The starting design is a nanobody modelled against a largely helical face of an SCP2 domain-containing protein from Chloroflexota.

Target sequence: MSIPFATPEWVAAFKDAINASAAYREAAKTWEGDFWFIVEPEAGQPDRERKLMYLDLWHGECREAFLAQDESERNPEFRIWAPAKNWRRVINREIDPIKALMTNQLRLKGNFAKIMRSVRAAQELVLCAASVPTQFD

Starting nanobody: QVKLQESGGGLVQPGESLTLSCAVSVRLTSNTATGWYRQAPGKQREMVASILLSRGTYYLDSVKGRFTVSRDNTKNTVKLQMNSLKPEDTAIYYCNALTLSWGRNGDYWGQGTQVTVSS

Every structure and binding outcome here is a computational prediction, not a measurement. Numbering runs sequentially along each chain rather than by an antibody scheme.

The nanobody's Ala33 in CDR1 and Leu52 in CDR2 gather around target Met102, while its Asn31 hydrogen-bonds to target Lys99. From the framework, Met47 rests on target Ala113 and Met116. In CDR3, Leu98 and Leu100 cover target Val119, and Trp102 lies between the target's Arg93–Asp96 loop and the helix bearing Gln123, Val126 and Leu127. Binder Tyr37 and Asp107 make polar contacts with target Arg117.

The first variant, p.Ser54Leu + p.Trp102Phe, is a far poorer predicted binder than the start. Binder Leu54 keeps the backbone hydrogen bond to target Met102 and adds packing on Thr103. Phe102, however, only grazes target Arg93 and Glu94, giving up tryptophan's broad packing and its hydrogen bond to the Ile95 backbone. The smaller ring, which has no NH to donate, plausibly cannot hold this site.

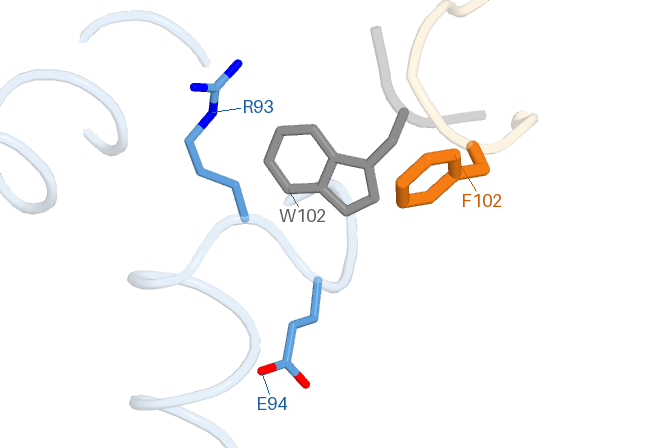
p.Trp102Phe near target Arg93 and Glu94, with the old binder laid onto the new pose (old side chain gray, new orange, target residues blue). The close-ups each come from a single predicted structure, whose polar contacts are dashed; the text counts only contacts that most of the models share.

With p.Leu52Lys + p.Ser101Gln, the design ranks far below the start. No reliable pose emerges, so the new contacts are unknown. Binder Ser101 had bonded to target Gln123 through its backbone, and Leu52 had lain on target Met102, Phe112 and Met116, a greasy patch that probably suits a charge badly.

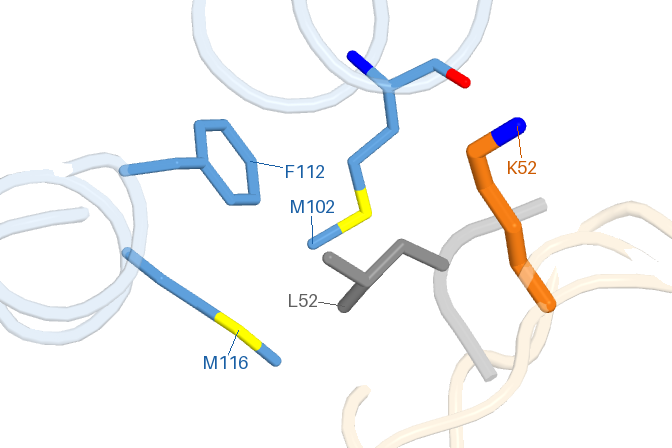
p.Leu52Lys with target Met102, Phe112 and Met116, the variant laid onto the earlier design's pose.

The pair p.Leu52Arg + p.Asp107Leu underperforms heavily in silico. Again the model cannot place the nanobody with confidence. A positive charge replaces the same CDR2 leucine, and CDR3 loses the acid that paired with target Arg117; either could be responsible.

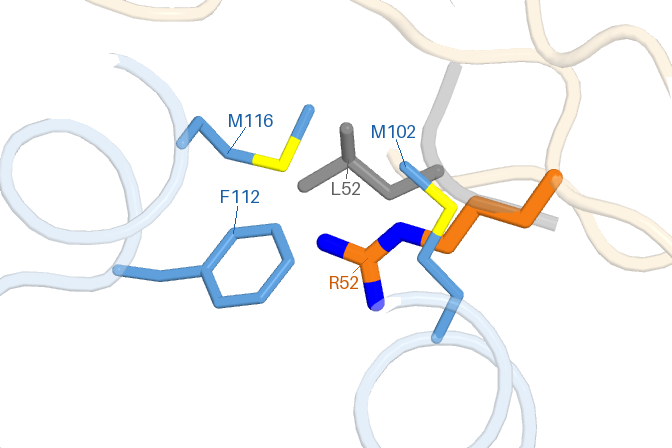
p.Leu52Arg with target Met102, Phe112 and Met116.

Next, p.Asn31Asp + p.Ser54Pro is a better predicted binder than the start. In CDR1, Asp31 turns a hydrogen bond with target Lys99 into a salt bridge. In CDR2, Pro54 gives up the backbone bond to target Met102. Binder Leu52 shifts from target Phe112 and Met116 toward Lys99, while binder Met47 and Tyr58 take up Phe112. Charge pairing and repacking may both help. This becomes the best design so far, and both edits carry forward.

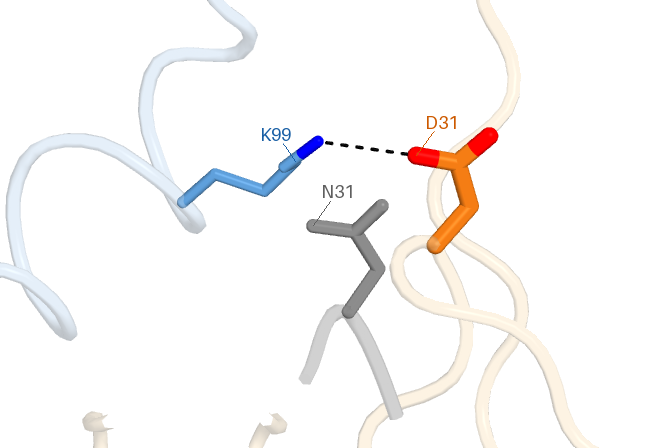
p.Asn31Asp with target Lys99.

The CDR3 edits p.Leu98Ile + p.Leu100Asn are predicted to destabilize the complex severely. The pose is too uncertain to read. Binder Leu98 had covered target Met116 and Val119, and Leu100 had touched target Asp96, Ile98, Lys99 and Val119. A short polar amide is probably a poor substitute over the hydrophobic part of that surface.

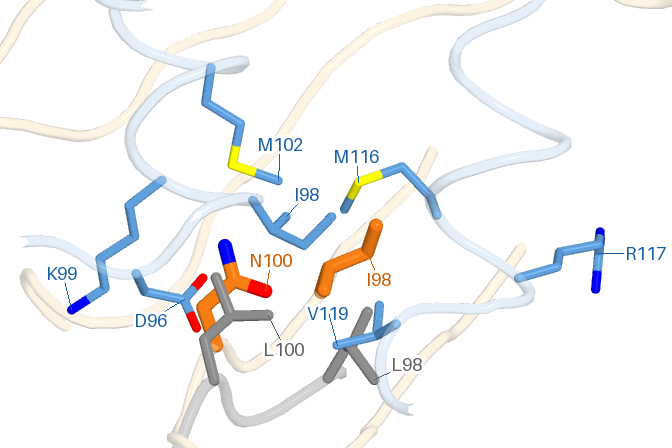
p.Leu100Asn and p.Leu98Ile with target Asp96, Ile98, Lys99, Met102, Met116, Arg117 and Val119.

Variant p.Tyr58Leu + p.Asp107Ala ranks much lower than the best design so far. Binder Leu58 reaches target Met102 and Met116 as well as Phe112, but Ala107 cannot form aspartate's salt bridge with target Arg117, and binder Tyr37 leaves that arginine too. The added hydrophobic contact seemingly does not repay the loss of the ring, the charge or both.

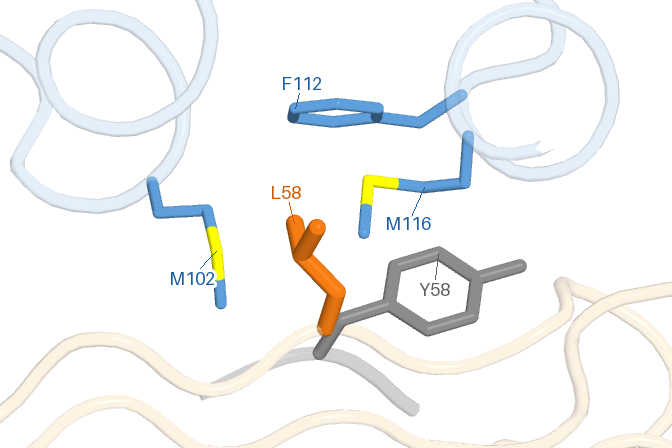
p.Tyr58Leu with target Met102, Phe112 and Met116.

For p.Ser30Thr + p.Leu52Phe, the result is a poorer predicted binder. Binder Thr30 gains a hydrogen bond to target Lys99, which serine only brushed. Phe52 keeps target Met102 but loses leucine's packing on Lys99, and binder Met47 leaves target Phe112. A rigid ring may fit here less easily than leucine.

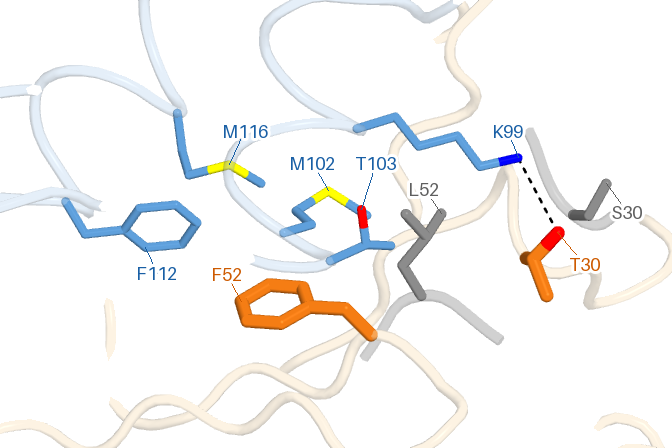
p.Leu52Phe and p.Ser30Thr with target Lys99, Met102, Thr103, Phe112 and Met116.

Variant p.Ile51Met + p.Leu98Ile ranks about level with the best design so far and is not kept. Binder position 51 remains at the fringe of target Met102, and the new isoleucine covers target Met116 and Val119 as leucine did. Its tolerance here points to p.Leu100Asn as the likelier cause of the earlier collapse.

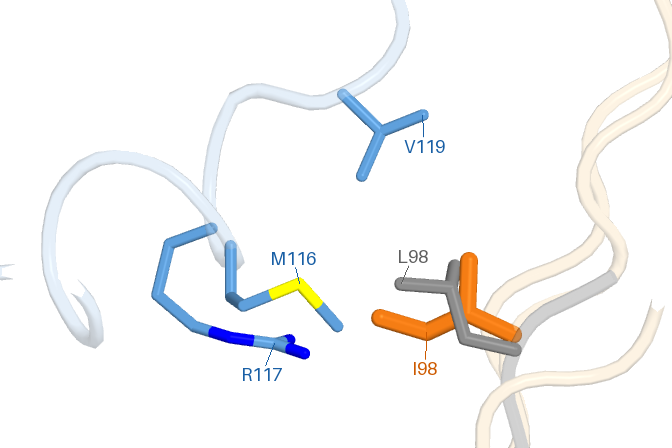
p.Leu98Ile with target Met116, Arg117 and Val119.

The combination p.Gly56Arg + p.Asn96Gln underperforms by a wide margin in silico. In CDR2, Arg56 packs on target Met102, which glycine scarcely reached. In CDR3, Gln96 loses asparagine's hydrogen bond to target Arg117, and binder Tyr37 also lets go of it. The longer amide may be misplaced, or the new arginine may be unwelcome on a face already rich in positive charge.

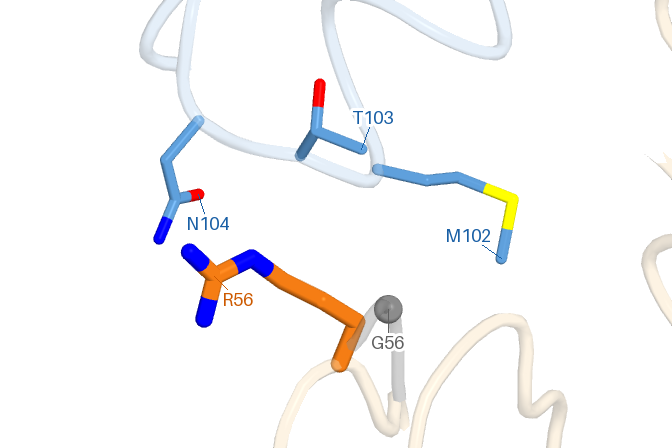
p.Gly56Arg with target Met102, Thr103 and Asn104.

In CDR2, p.Leu53Asn + p.Tyr58Trp outperforms the best design so far in silico. Binder Leu53 had no lasting contact by this stage, and Asn53 only skims target Thr103. Trp58 stays on target Phe112, while binder Ser30 and Leu100 gain backbone hydrogen bonds to target Lys99 and Gln123, respectively. A broader ring and the removal of an idle hydrophobe could both contribute. Both edits carry forward.

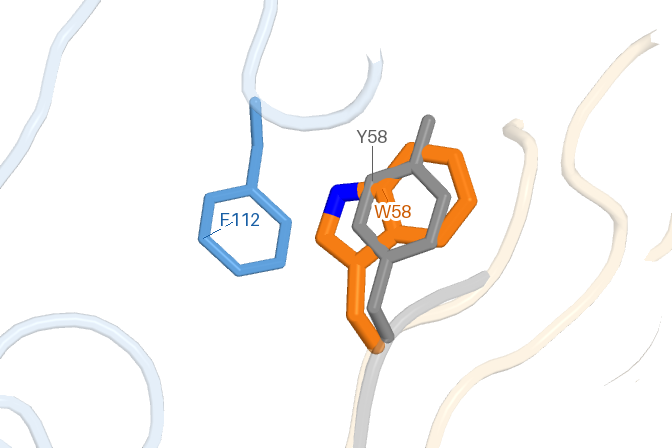
p.Tyr58Trp with target Phe112.

Variant p.Ser50Lys + p.Thr57Tyr leaves predicted binding essentially unchanged and is set aside. Binder Lys50 now packs on target Met102, while position 57 stays peripheral. Binder Tyr37 and Asn96 lose their bonds to target Arg117 at no net cost, so those bonds alone may not explain the earlier setbacks.

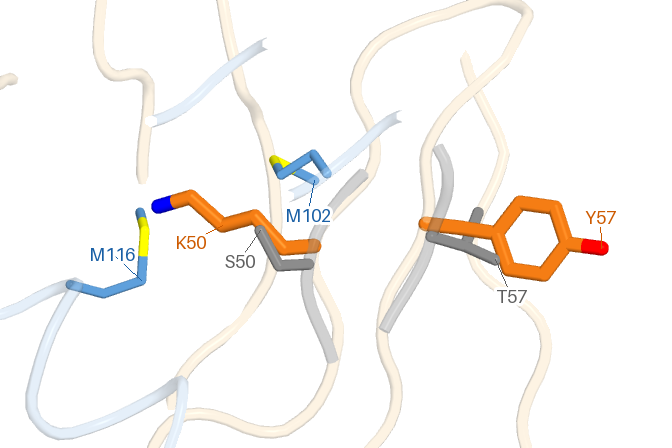
p.Ser50Lys and p.Thr57Tyr with target Met102 and Met116.

With p.Ala33Phe + p.Asn105Gln, the complex is predicted to be strongly destabilized. Binder Phe33 spreads beyond target Met102 onto Ile98, Lys99 and Met116, while binder Leu100 loses its packing on Ile98 and Lys99, which suggests crowding. In CDR3, Gln105 still touches target Arg120 but lacks asparagine's hydrogen bond to Gln123.

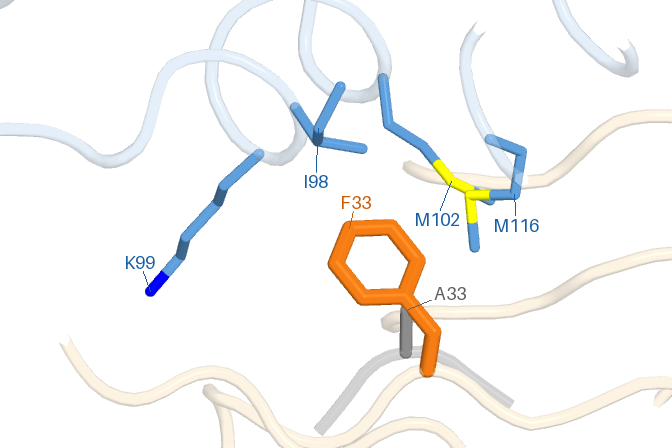
p.Ala33Phe with target Ile98, Lys99, Met102 and Met116.

The edits p.Ile51Leu + p.Gly56Asp rank neither appreciably higher nor lower, and are not kept. Binder Leu51 is as marginal to target Met102 as isoleucine was. Asp56 gains contact with target Thr103, while binder Leu100 loses its backbone bond to target Gln123. These CDR2 positions appear permissive.

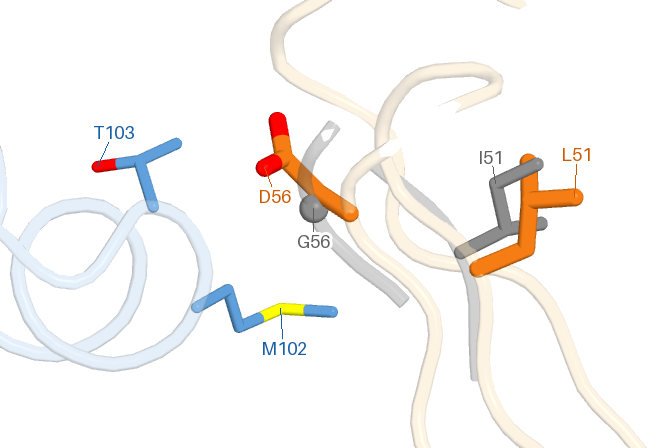
p.Gly56Asp and p.Ile51Leu with target Met102 and Thr103.

Variant p.Leu52Phe + p.Asn105Arg is a much poorer predicted binder. This time binder Phe52 keeps target Lys99 and Met102 and adds Thr103. Binder Arg105 preserves the hydrogen bond to target Gln123 but brings its charge close to target Arg120. Repulsion is a reasonable explanation, though the phenylalanine, present in an earlier setback, may share the blame.

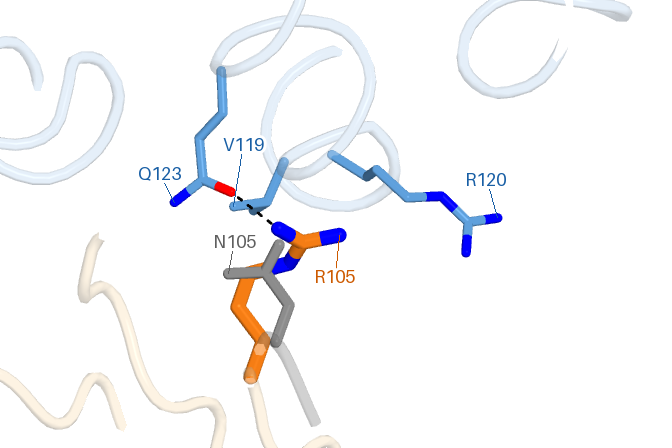
p.Asn105Arg with target Val119, Arg120 and Gln123.

The pair p.Ala33Val + p.Gly103Asp is predicted to stabilize the complex. In CDR1, Val33 stays on target Met102 with a little more bulk. In CDR3, Asp103 and its neighbour Trp102 gain backbone hydrogen bonds to target Arg120. The acid may also suit these positive surroundings, although no salt bridge appears. Binder Trp58 picks up target Ala113, while Tyr37 and Asn96 release target Arg117. Both edits join the best design so far.

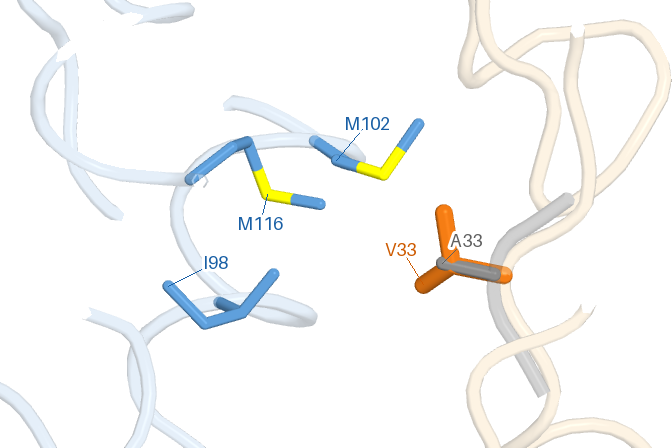
p.Ala33Val with target Ile98, Met102 and Met116.

Variant p.Arg55Gly + p.Gly56Phe performs about equally in silico and is not adopted. Binder Arg55 had only slight contact with target Met102, so glycine sacrifices little. Phe56 packs on target Met102 and Thr103, but binder Leu52 loses target Lys99, and the changes may simply balance.

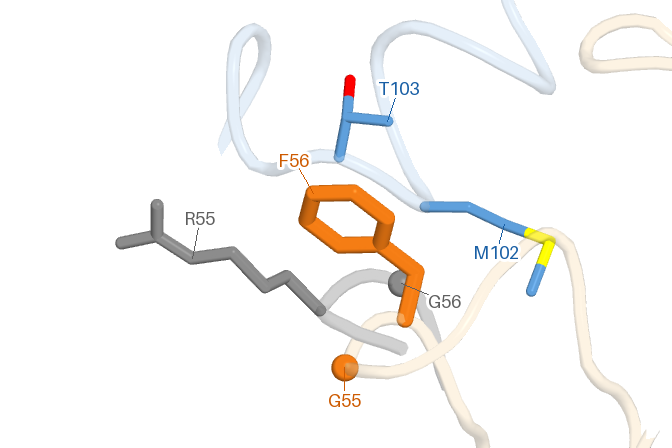
p.Gly56Phe and p.Arg55Gly with target Met102 and Thr103.

With p.Ser30His + p.Leu100Tyr, the design ranks lower. Binder Tyr100 adds target Lys99 to leucine's contacts with Asp96 and Ile98. Yet His30 loses the backbone bond to that lysine, and binder Asp31 loses its salt bridge. Either larger side chain could be disturbing the polar contacts around it.

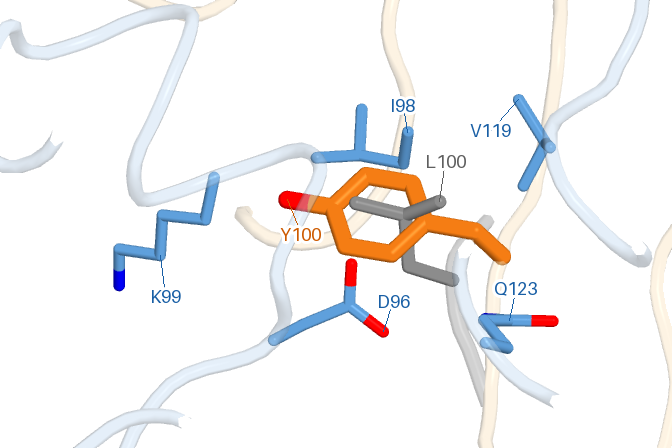
p.Leu100Tyr with target Asp96, Ile98, Lys99, Val119 and Gln123.

Variant p.Leu98Phe + p.Leu100Phe underperforms the best design so far in silico. Both CDR3 rings keep the leucines' contacts, with Phe98 adding target Met116 and Phe100 adding target Lys99 and Val119. The contacts do not explain the decline.

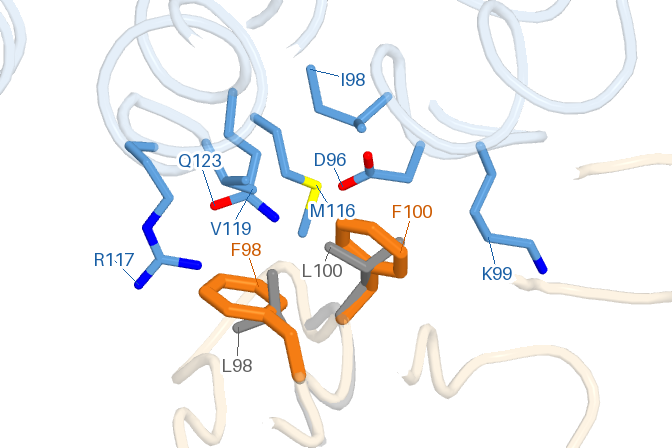
p.Leu100Phe and p.Leu98Phe with target Asp96, Ile98, Lys99, Met116, Arg117, Val119 and Gln123.

The best design overall carries p.Asn31Asp + p.Ala33Val + p.Leu53Asn + p.Ser54Pro + p.Tyr58Trp + p.Gly103Asp. It is a far better predicted binder than the start, and its interface is modelled with confidence.

Final nanobody: QVKLQESGGGLVQPGESLTLSCAVSVRLTSDTVTGWYRQAPGKQREMVASILNPRGTWYLDSVKGRFTVSRDNTKNTVKLQMNSLKPEDTAIYYCNALTLSWDRNGDYWGQGTQVTVSS

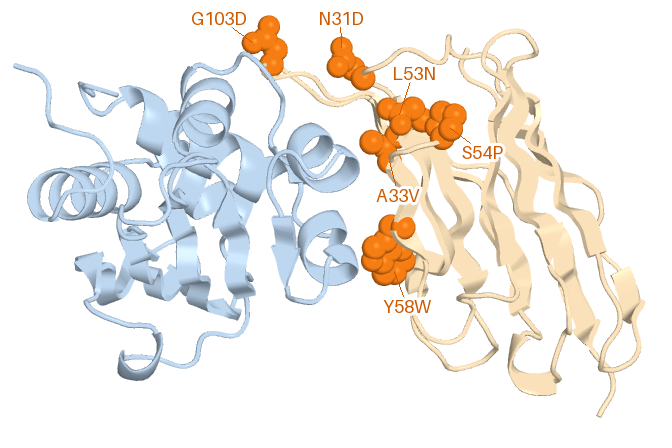
The whole final complex, with the target pale blue, the binder pale orange and side chains that differ from the start as orange spheres.

Because edits came in pairs, preferences at single positions remain inferences. For the target's hydrophobic surface, the predictions favor moderately sized aliphatic side chains: binder Val33 and Leu52 on target Met102, leucine or isoleucine at binder 98 on target Val119, and binder Leu100 on target Ile98. Binder Met47 and Trp58 cover target Phe112 and Ala113, and binder Trp102 spans the target's loop and its Gln123–Leu127 helix.

Around this core, the predictions favor acidic or small polar residues: binder Ser30 and Asp31 at target Lys99, binder Asp103 near target Arg120, and binder Asn105 at target Gln123. Binder Asn96 and Asp107 are best left alone, although contact with target Arg117 appears dispensable. Binder positions 50, 51 and 55–57 allow some latitude. The predictions argue against positive charge at binder 52 or 105, a short polar residue at 100, a smaller ring at 102, and aromatic bulk at 33, 52 or 100, even when that bulk touches more of the target.